Antibody changes at the surface of an aminopeptidase P family protein

The target is an aminopeptidase P family protein, possibly a single domain of it, and the binder is an antibody Fv. Every structure and binding outcome here comes from computational prediction rather than measurement.

Target sequence: MTAINLDRVARSKRQINRALAAAGLAVEIQNNRDGYSYFTGLGGSLHGHQIGDSVYVCYLSSYTVGEWVAAAQIAIGEGVRL

Starting design: VH: QVQLQESGPGLVKPSETLSLTCTVSGGSSIRSSPYLGWIRQPPGKGLEWIGSIYLSGYKSYNPSLKSRVTISVDTSKNQFSLKMNSMTAADTAVYYCARGRPTFSELTLSNFTVYIDYWGQGTLVTVSS VL: QSALTQPPSVSGAPGQRVAISCTGSSADIGDDNLVHWYQQLPRTAPKLLIYGSNKRASGVPDRFSGSQSGTSASLVITGLQPEDEADYFCQSTQGNGKLSVFGTGTKVTVL

The predicted pose of the binder on its target:
């Protein structure tokens, strides 16, 4: 099921996390009030642990949904940050 | 809209280090550029990718050049830079900075590819004594 | 790393169809590794023409089309016009953009 429009500007964590799930990635995006985002493991022994480096942009809408999926894939390839 | 402009010396002596800077402007900041890269083209020849930097700070380089290339970013100046050590006459080329974006296959979301949507105008670097 | 292979030149009369091939290994081109195309007019920087195998960049006329099958990609120009005389380069990436390679380039000549 690939009906998610990856070219749309990201508007919410929910939109990004739906795309991450559709891509089969066991992570979810987190963001804080200080203007950066990061990915945490979803389920299993890595649940809640930060995966990869933080992304320092002011808003989710700085990127499209697909660009956030690509950022998650890069983060997963870099591995767990403890 | 997005504009990329290379700056740096047009002439470099053999064995010295090339240092180029690319300024990003036109309503897009460097923070909203998912991929930034450098590409060169020797006069009358094809395009060669030098290296790129991802939005997360992850860098990758052409294996044939990686031992002498460094790419860096200065977000406060909306600039990213190329340093290339040990220049020789074979390095004479037009150097382009570039911005890229990921895209996915309609068949799978397992991987993405990167295309270049904006190129700088290019700067000729000649390596000569 | 090897460049993607393109014919050095193709030519056609105004109004004709020309096609440019781009071939690589299975690591270079495939379902996960889509081909992008750039046009370089004389003495100018390249510009994006086709991305994601078959999507036209903004402002690109519909006489340009792209396709990809197996380890090959093709750029087709129908209704060839004098302004299409340029060099054309294909590009692919591997490892989610960790490695990028350009084709050898094709000069299109309008007769």
């Amino acid at each position: 099921m690939t009906a998610i429009n990856l070219d749309r500007v990201a508007r919410s964590k929910r939109q990004i996390n739906r795309a991450l799930a559709a891509a089969g990635l066991a992570v979810e995006i987190q963001n804080n009030r200080d203007g950066y985002s990061y990915f945490t493991g979803l389920g299993g022994s890595l649940h809640g642990h930060q995966i990869g480096d933080s992304v320092y942009v002011c808003y989710l809408s700085s990127y499209t949904v697909g660009e956030w999926v690509a950022a998650a894939q890069i983060a997963i390839g870099e591995g767990v940050r403890l | 809209q997005v504009q990329l402009q290379e700056s740096g010396p047009g002439l470099v002596k053999p064995s010295e280090t090339l240092s180029l800077t690319c300024t990003v402007s036109g309503g897009s900041s460097i923070r909203s550029s998912p991929y930034l890269g450098w590409i060169r083209q020797p006069p009358g020849k094809g395009l060669e990718w030098i290296g790129s930097i991802y939005l997360s700070g992850y860098k990758s380089y052409n294996p044939s050049l990686k031992s002498r290339v460094t790419i860096s970013v200065d977000t406060s100046k909306n600039q990213f830079s190329l340093k290339m050590n040990s220049m020789t006459a074979a390095d004479t080329a037009v150097y382009y900075c570039a911005r890229g974006r990921p895209t996915f296959s309609e068949l799978t979301l397992s991987n993405f590819t990167v295309y270049i949507d904006y190129w700088g105008q290019g700067t000729l670097v000649t390596v000569s004594s | 790393q090897s460049a993607l292979t393109q014919p050095p030149s193709v030519s056609g009369a105004p109004g004709q169809r020309v096609a440019i091939s781009c071939t690589g290994s299975s690591a270079d081109i495939g379902d996960d590794n889509l081909v992008h195309w750039y046009q370089q007019l004389p003495r100018t920087a390249p510009k994006l023409l086709i991305y994601g195998s078959n999507k036209r960049a903004s402002g690109v006329p519909d006489r340009f089309s792209g396709s990809q099958s197996g380890t090959s990609a093709s750029l087709v120009i129908t209704g060839l016009q004098p302004e299409d005389e340029a060099d054309y380069f294909c590009q692919s990436t591997q490892g989610n953009g960790k490695l990028s390679v350009f084709g050898t380039g094709t000069k299109v000549t309008v007769l």

Residues are numbered sequentially along each chain, not by an antibody scheme. The starting design sits across a target helix and neighbouring loops. In CDR-H3, heavy-chain R101 forms a salt bridge with target E67, while P102, F104 and F112 lie along the helix around target A70. Heavy-chain L109 rests on target A23, and its backbone hydrogen-bonds to target Q73, as does the light chain through N96.

In CDR-H1, heavy-chain R31 hydrogen-bonds to target Y56 and Y63, and P34 meets target Y63 and E67. In CDR-H2, heavy-chain Y54 touches target I74, and L55 lies against target V55, Y63 and A71. Each mutant is built on and compared with the parent, meaning the best design so far.

Is the mutant with heavy-chain R31F and Y58K a stronger binder? Prediction: no, it binds about as well, and the parent stays. Phenylalanine cannot make the arginine's hydrogen bond to the target Y56 backbone, but the main-chain bond to target Y63 survives. Heavy-chain Y58 only grazes target I74 and E78, and lysine still grazes E78. Neither original side chain seems essential in this parent.

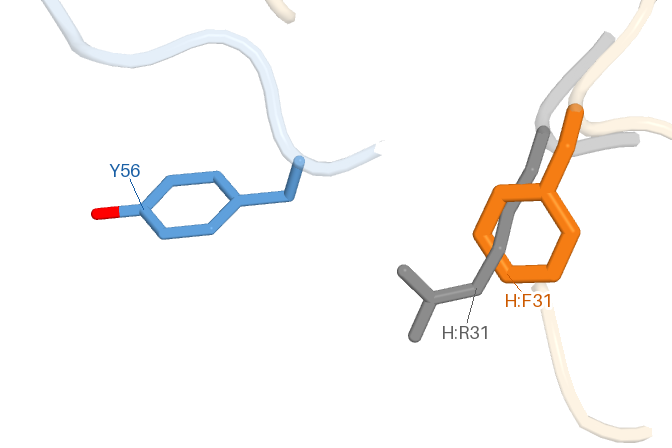
Heavy-chain R31F beside target Y56, with the old side chain gray, the new one orange and target residues blue. Only one of the repeated predictions is pictured each time, with dashes for its possible hydrogen bonds; some don't hold up in repeat predictions, and the text doesn't count them.

Should heavy-chain S32N with G57T be considered a gain-of-binding mutant? Prediction: yes, it gains binding and becomes the parent. Asparagine adds target V57 to the serine's light contacts with target S62 and Y63, and threonine brushes target D53 where glycine made no steady contact. Nearby, heavy-chain Y58 now lies against target D53 and hydrogen-bonds to its backbone. Threonine may steady CDR-H2 by replacing a flexible glycine, although the two changes share the credit.

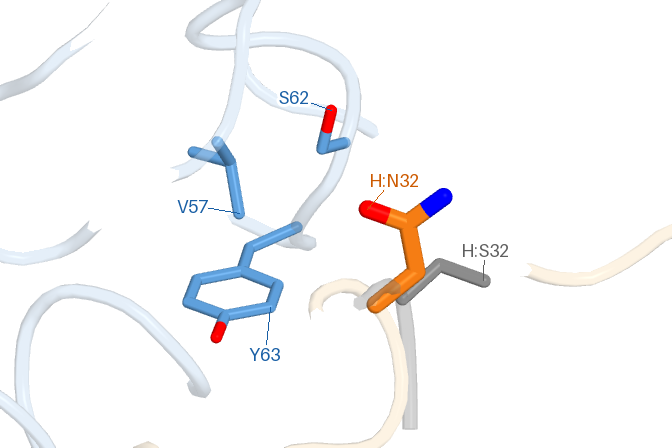
Heavy-chain S32N with target V57, S62 and Y63.

What is the effect of heavy-chain Y54G and R101K on binding? Prediction: negative. Glycine gives up the tyrosine's contact with target I74, and lysine, though still positive, does not keep the salt bridge to target E67. Contacts also shift across CDR-H1 and CDR-H2, where heavy-chain Y58 loses its bond to target D53. Arginine's longer reach and broad charged group may suit the glutamate better, but either change could explain the loss.

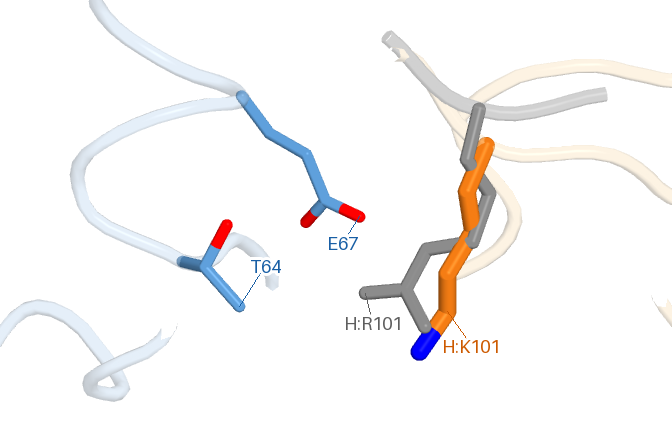
Heavy-chain R101K with target T64 and E67.

Is the mutant with heavy-chain N32K, Y54W, Y58T and F112T an improvement or a regression? Prediction: a large regression. It has no reliable modelled placement, so only the parent's contacts can guide us. Heavy-chain Y54, Y58 and F112 all touch target I74 there. Enlarging one ring and replacing the others with small threonines plausibly spoils that hydrophobic fit, while the lysine's part is unknown.

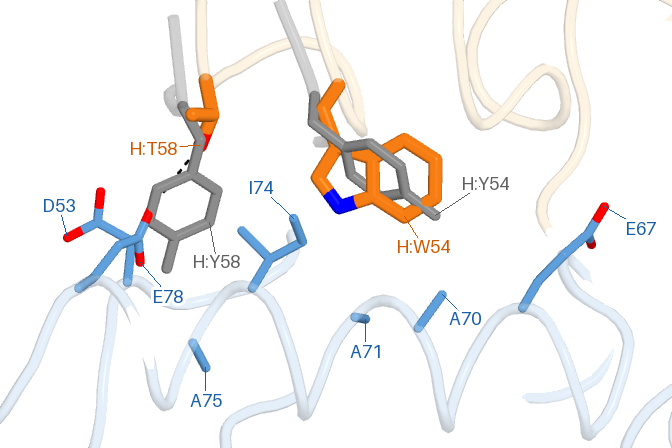
Heavy-chain Y58T and Y54W with target residues including D53, I74 and E78.

Are heavy-chain R31K and T57D together enhancing, neutral or detrimental to affinity? Prediction: detrimental. The model cannot place this mutant with confidence. In the parent, heavy-chain R31 lies on target Y56 and T57 sits near target D53. An aspartate there could repel that acidic neighbour, though an effect of the lysine cannot be excluded.

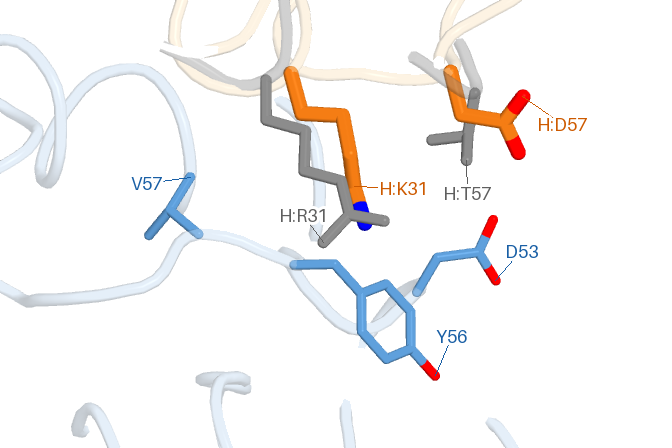
Heavy-chain R31K and T57D with target D53, Y56 and V57.

After heavy-chain P34E and light-chain N96F, does binding go down? Prediction: yes, sharply. No dependable structure emerges. Glutamate replaces a proline that rests on target Y63 and E67, probably bringing like charges together. Phenylalanine also cannot supply the asparagine side chain's hydrogen bonding near target Q73, so both changes are suspects.

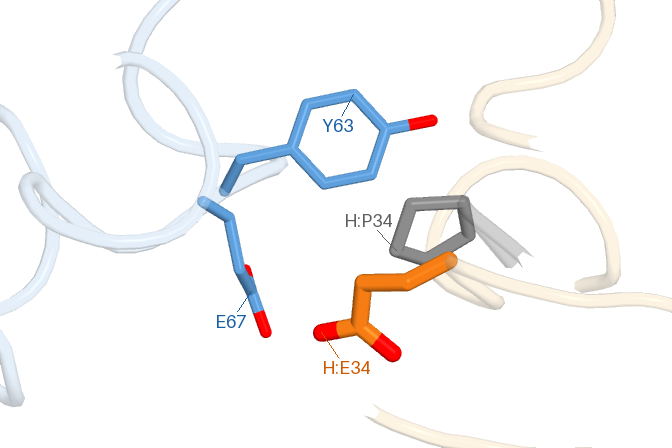
Heavy-chain P34E with target Y63 and E67.

Does the mutant with heavy-chain T57G and Y58S bind more strongly? Prediction: no, it is a weaker binder. Glycine loses the light touch on target D53. Serine keeps contact with target E78 but drops the tyrosine's contacts with target D53 and I74. Heavy-chain S56 and S110 gain hydrogen bonds, to target E78 and Q73 respectively, while light-chain N96 loses its own. A looser CDR-H2 is one possible cause.

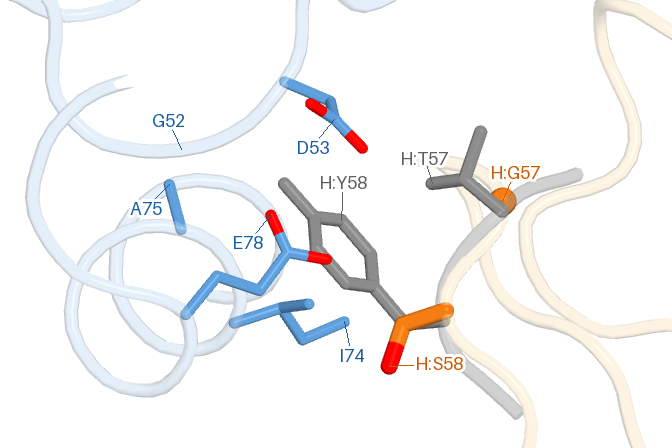
Heavy-chain Y58S and T57G with target residues including D53, I74 and E78.

Does heavy-chain P34L count as a gain-of-binding change? Prediction: yes, it gains binding and is carried forward. Leucine touches target Y63 and E67, just as proline does, but its neighbours rearrange. Heavy-chain R31 trades its bond to target Y63 for one to the Y56 backbone, while heavy-chain N32 bonds to the target C58 backbone and settles against S62. This change stands alone, so it earns the credit. Leucine may fill the space better, or removing proline's backbone constraint may let CDR-H1 sit more comfortably.

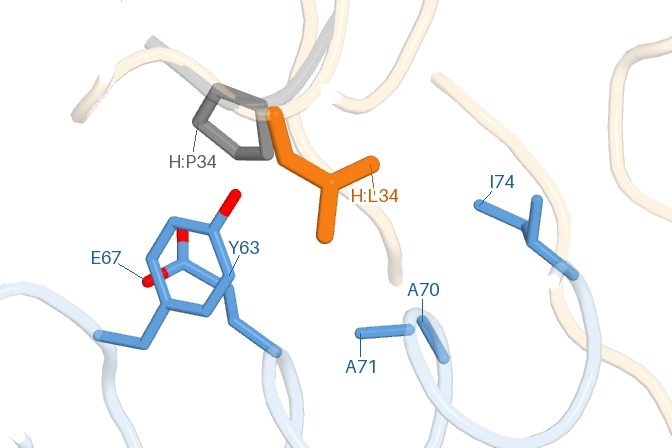
Heavy-chain P34L with target Y63, E67, A70, A71 and I74.

What does light-chain G30S do to binding? Prediction: neutral, so the parent stays. This CDR-L1 position makes no lasting contact with the target as either glycine or serine, and the added hydroxyl apparently has nothing to engage.

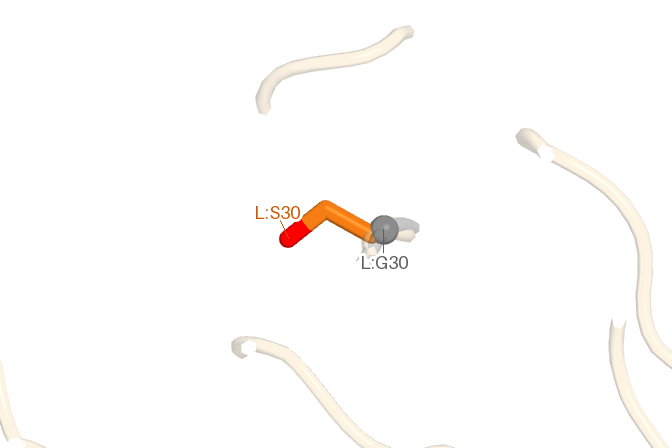
Light-chain G30S, with no target residue close enough to draw.

Do heavy-chain R101Y, P102Y, F104L and F112Y amount to an improvement or a regression? Prediction: a severe regression. The binder's position becomes uncertain in the model. These changes remove the charge that pairs with target E67 and reshape the CDR-H3 side chains lying around target A70. A bulky tyrosine may not fit where the compact proline meets the helix, but the individual effects cannot be separated.

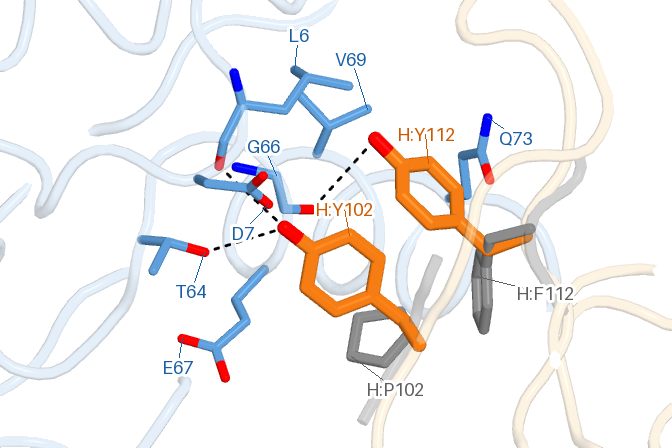
Heavy-chain P102Y and F112Y with target residues including G66, E67, V69 and Q73.

How should the effect of heavy-chain I116L on affinity be classified? Prediction: neutral, and the change is not kept. Neither side chain steadily touches the target, although both belong to CDR-H3. Heavy-chain L109 loses a contact with target A22 at no evident cost, suggesting that this contact is peripheral.

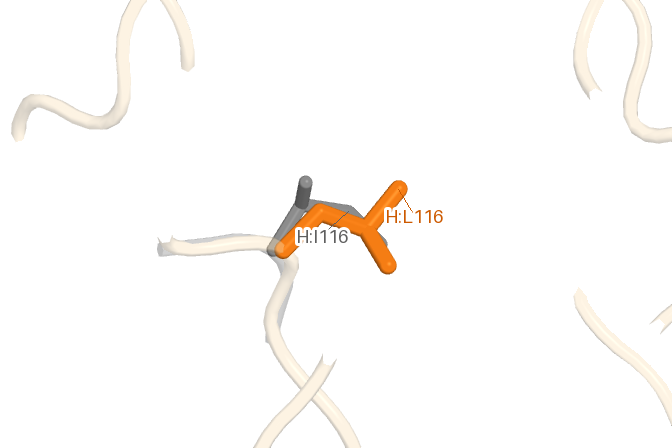
Heavy-chain I116L, with no target residue near enough to show.

With heavy-chain F112Y and light-chain K98Y, does binding fall? Prediction: yes, it falls. Tyrosine keeps the phenylalanine's contacts with target A70, Q73 and I74. Light-chain K98, which in this parent forms a salt bridge with target E78, gives way to a ring that touches target I74 and bonds to its backbone. Losing the charge pair is a plausible cause, though the extra hydroxyl at heavy-chain 112 may also be unwelcome on a largely nonpolar patch.

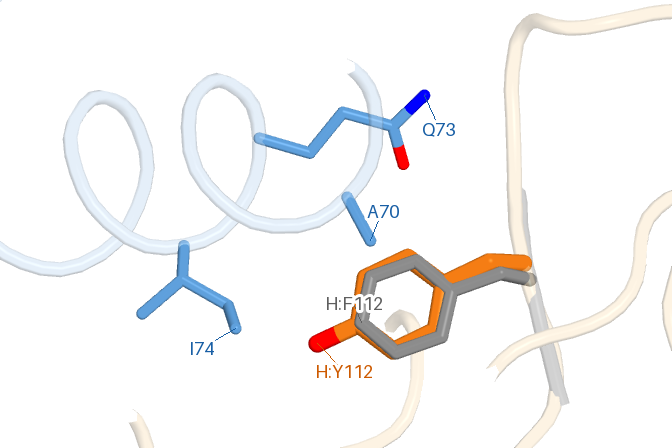
Heavy-chain F112Y with target A70, Q73 and I74.

Is the mutant with heavy-chain I30V, Y54L and F104Y plus light-chain D31E a stronger binder? Prediction: yes, stronger, and all four changes enter the parent. Heavy-chain Y104 keeps the ring's contacts with target L6, G66 and V69 and adds hydrogen bonds to target Q73 and the A70 backbone. Heavy-chain L54 still touches target I74, so that contact does not require a ring. The other two positions have no steady target contact before or after. The new hydrogen bonds are the most visible explanation, but F104Y is not tested alone.

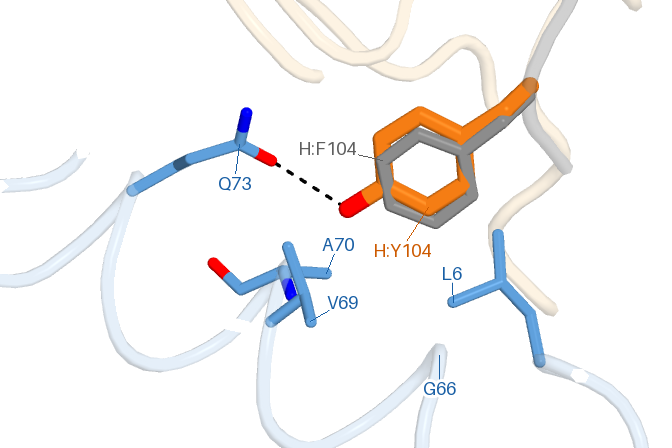
Heavy-chain F104Y with target L6, G66, V69, A70 and Q73.

Should heavy-chain R31I, S33W, R101T and F112L be considered a gain-of-binding set? Prediction: no, it loses a great deal of binding. Threonine abandons the salt bridge to target E67, isoleucine touches target Y56 without the hydrogen bond, and leucine keeps target A70 and I74 but no longer reaches Q73. Tryptophan, for all its size, only skims target Y63, as serine does. The lost polar interactions and reduced helix coverage probably outweigh small gains elsewhere.

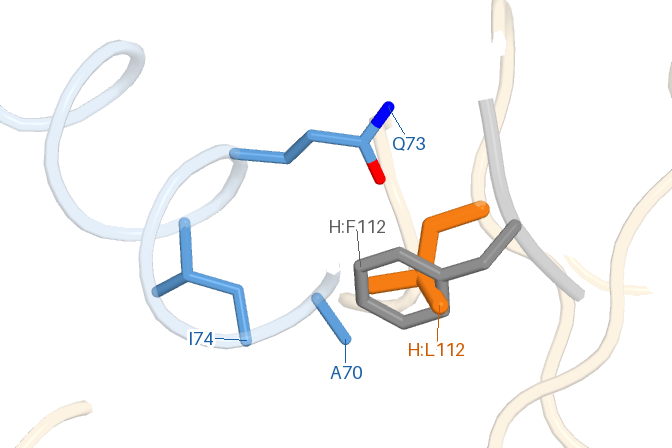
Heavy-chain F112L with target A70, Q73 and I74.

How do heavy-chain S110K and light-chain G30S affect binding? Prediction: neutral, leaving the parent in place. Heavy-chain 110 bonds to target Q73 through its backbone, which lysine offers just as serine does. Light-chain 30 again stays clear of the target.

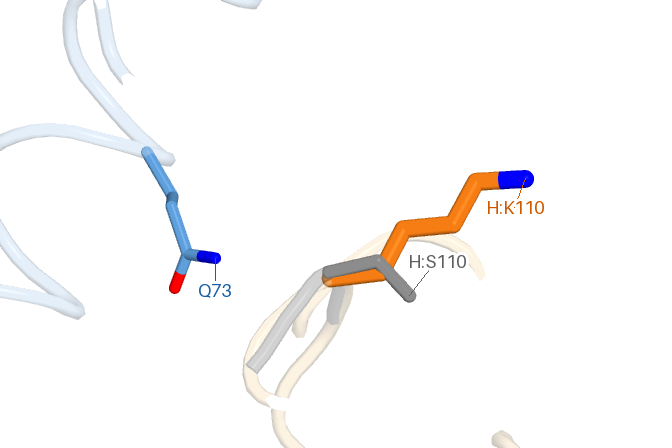
Heavy-chain S110K with target Q73.

Is heavy-chain Y58S with light-chain G95R an improvement or a regression? Prediction: neither, it performs on par and is not kept. Serine loses the tyrosine's contacts with target D53 and I74 and only grazes E78, while light-chain 95 stays out of steady contact. CDR-H1 rearranges, with heavy-chain N32 bonding to target Y63 instead of C58. The tyrosine therefore looks dispensable here. That points toward T57G in the earlier Y58S mutant, although the parents differ.

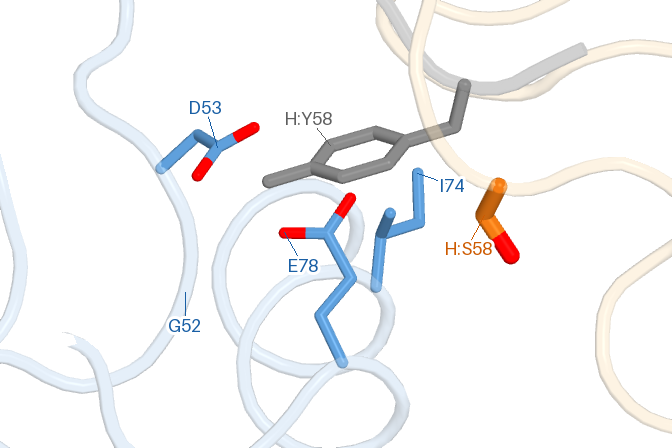
Heavy-chain Y58S with target G52, D53, I74 and E78.

Is the combination of heavy-chain R31Y, L34I, L55A and S110K enhancing, neutral or detrimental? Prediction: detrimental. Heavy-chain L55 fills a hydrophobic patch of target V55, Y63, A71 and I74, whereas alanine only brushes V55 and Y63. Tyrosine loses the arginine's bond to target Y56, isoleucine shifts from target I74 toward A70 and A71, and lysine keeps the backbone bond to target Q73. Emptying the hydrophobic patch is a likely cost, though it is not isolated.

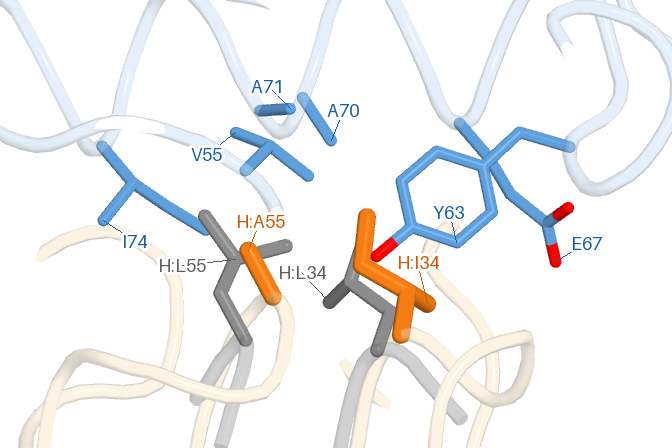
Heavy-chain L34I and L55A with target residues including V55, Y63, A71 and I74.

After light-chain G95R alone, does binding go down? Prediction: no, it stays level, and the parent is retained. Neither glycine nor arginine holds a contact with the target. A positive charge in the vicinity of target E78 apparently adds little unless it actually pairs with it.

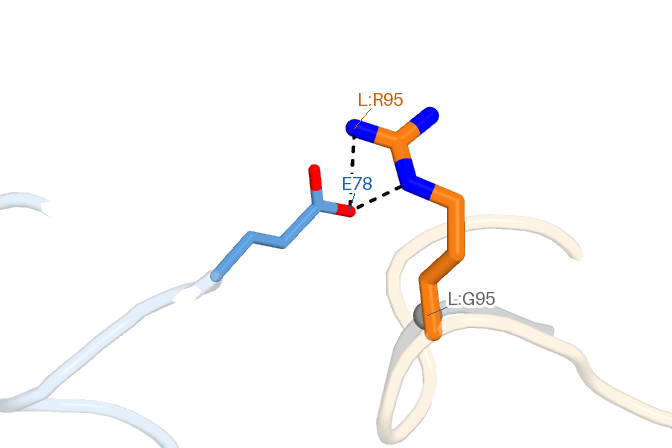
Light-chain G95R with target E78.

The best design overall carries heavy-chain I30V, S32N, P34L, Y54L, G57T and F104Y, with light-chain D31E. It is predicted to bind far better than the start, and its modelled interface is moderately confident.

Final design: VH: QVQLQESGPGLVKPSETLSLTCTVSGGSSVRNSLYLGWIRQPPGKGLEWIGSILLSTYKSYNPSLKSRVTISVDTSKNQFSLKMNSMTAADTAVYYCARGRPTYSELTLSNFTVYIDYWGQGTLVTVSS VL: QSALTQPPSVSGAPGQRVAISCTGSSADIGEDNLVHWYQQLPRTAPKLLIYGSNKRASGVPDRFSGSQSGTSASLVITGLQPEDEADYFCQSTQGNGKLSVFGTGTKVTVL

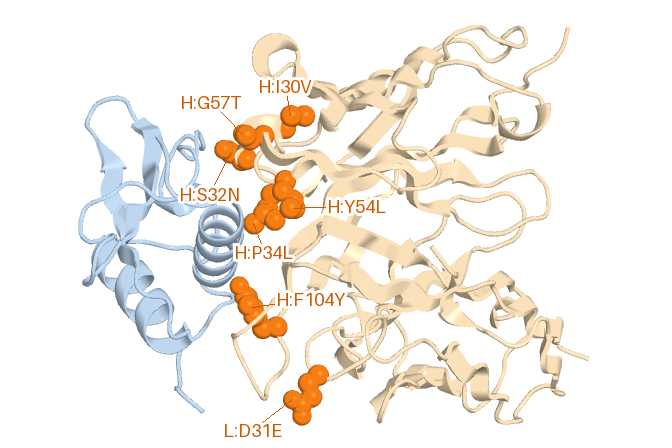
The whole final complex, with the target pale blue, the binder pale orange and side chains that differ from the start as orange spheres.

The predictions favor a hydrophobic cover over target Y63, A70, A71 and I74, supplied by leucines at heavy-chain 34, 54 and 55, a compact P102 and the ring of F112. Of the helpful changes, only P34L is established alone. They also favor positive partners for the helix's glutamates, with heavy-chain R101 at target E67 and light-chain K98 at target E78. Every mutant replacing R101 or F112 is predicted to bind worse, though always with other changes present.

Around that core, the favored design uses heavy-chain Y104 to combine packing with hydrogen bonds, N32 to reach the target C58 backbone, and the backbones of L109 and S110 to hold target Q73. Threonine is preferred at heavy-chain 57, while heavy-chain 31, 58 and 110 can tolerate some substitution. The predictions argue against acidic side chains near target D53 or E67, against stripping heavy-chain 54 or 55 down to glycine or alanine, and against rebuilding several core contacts at once. Changes confined to positions that do not reach the target bring no predicted gain.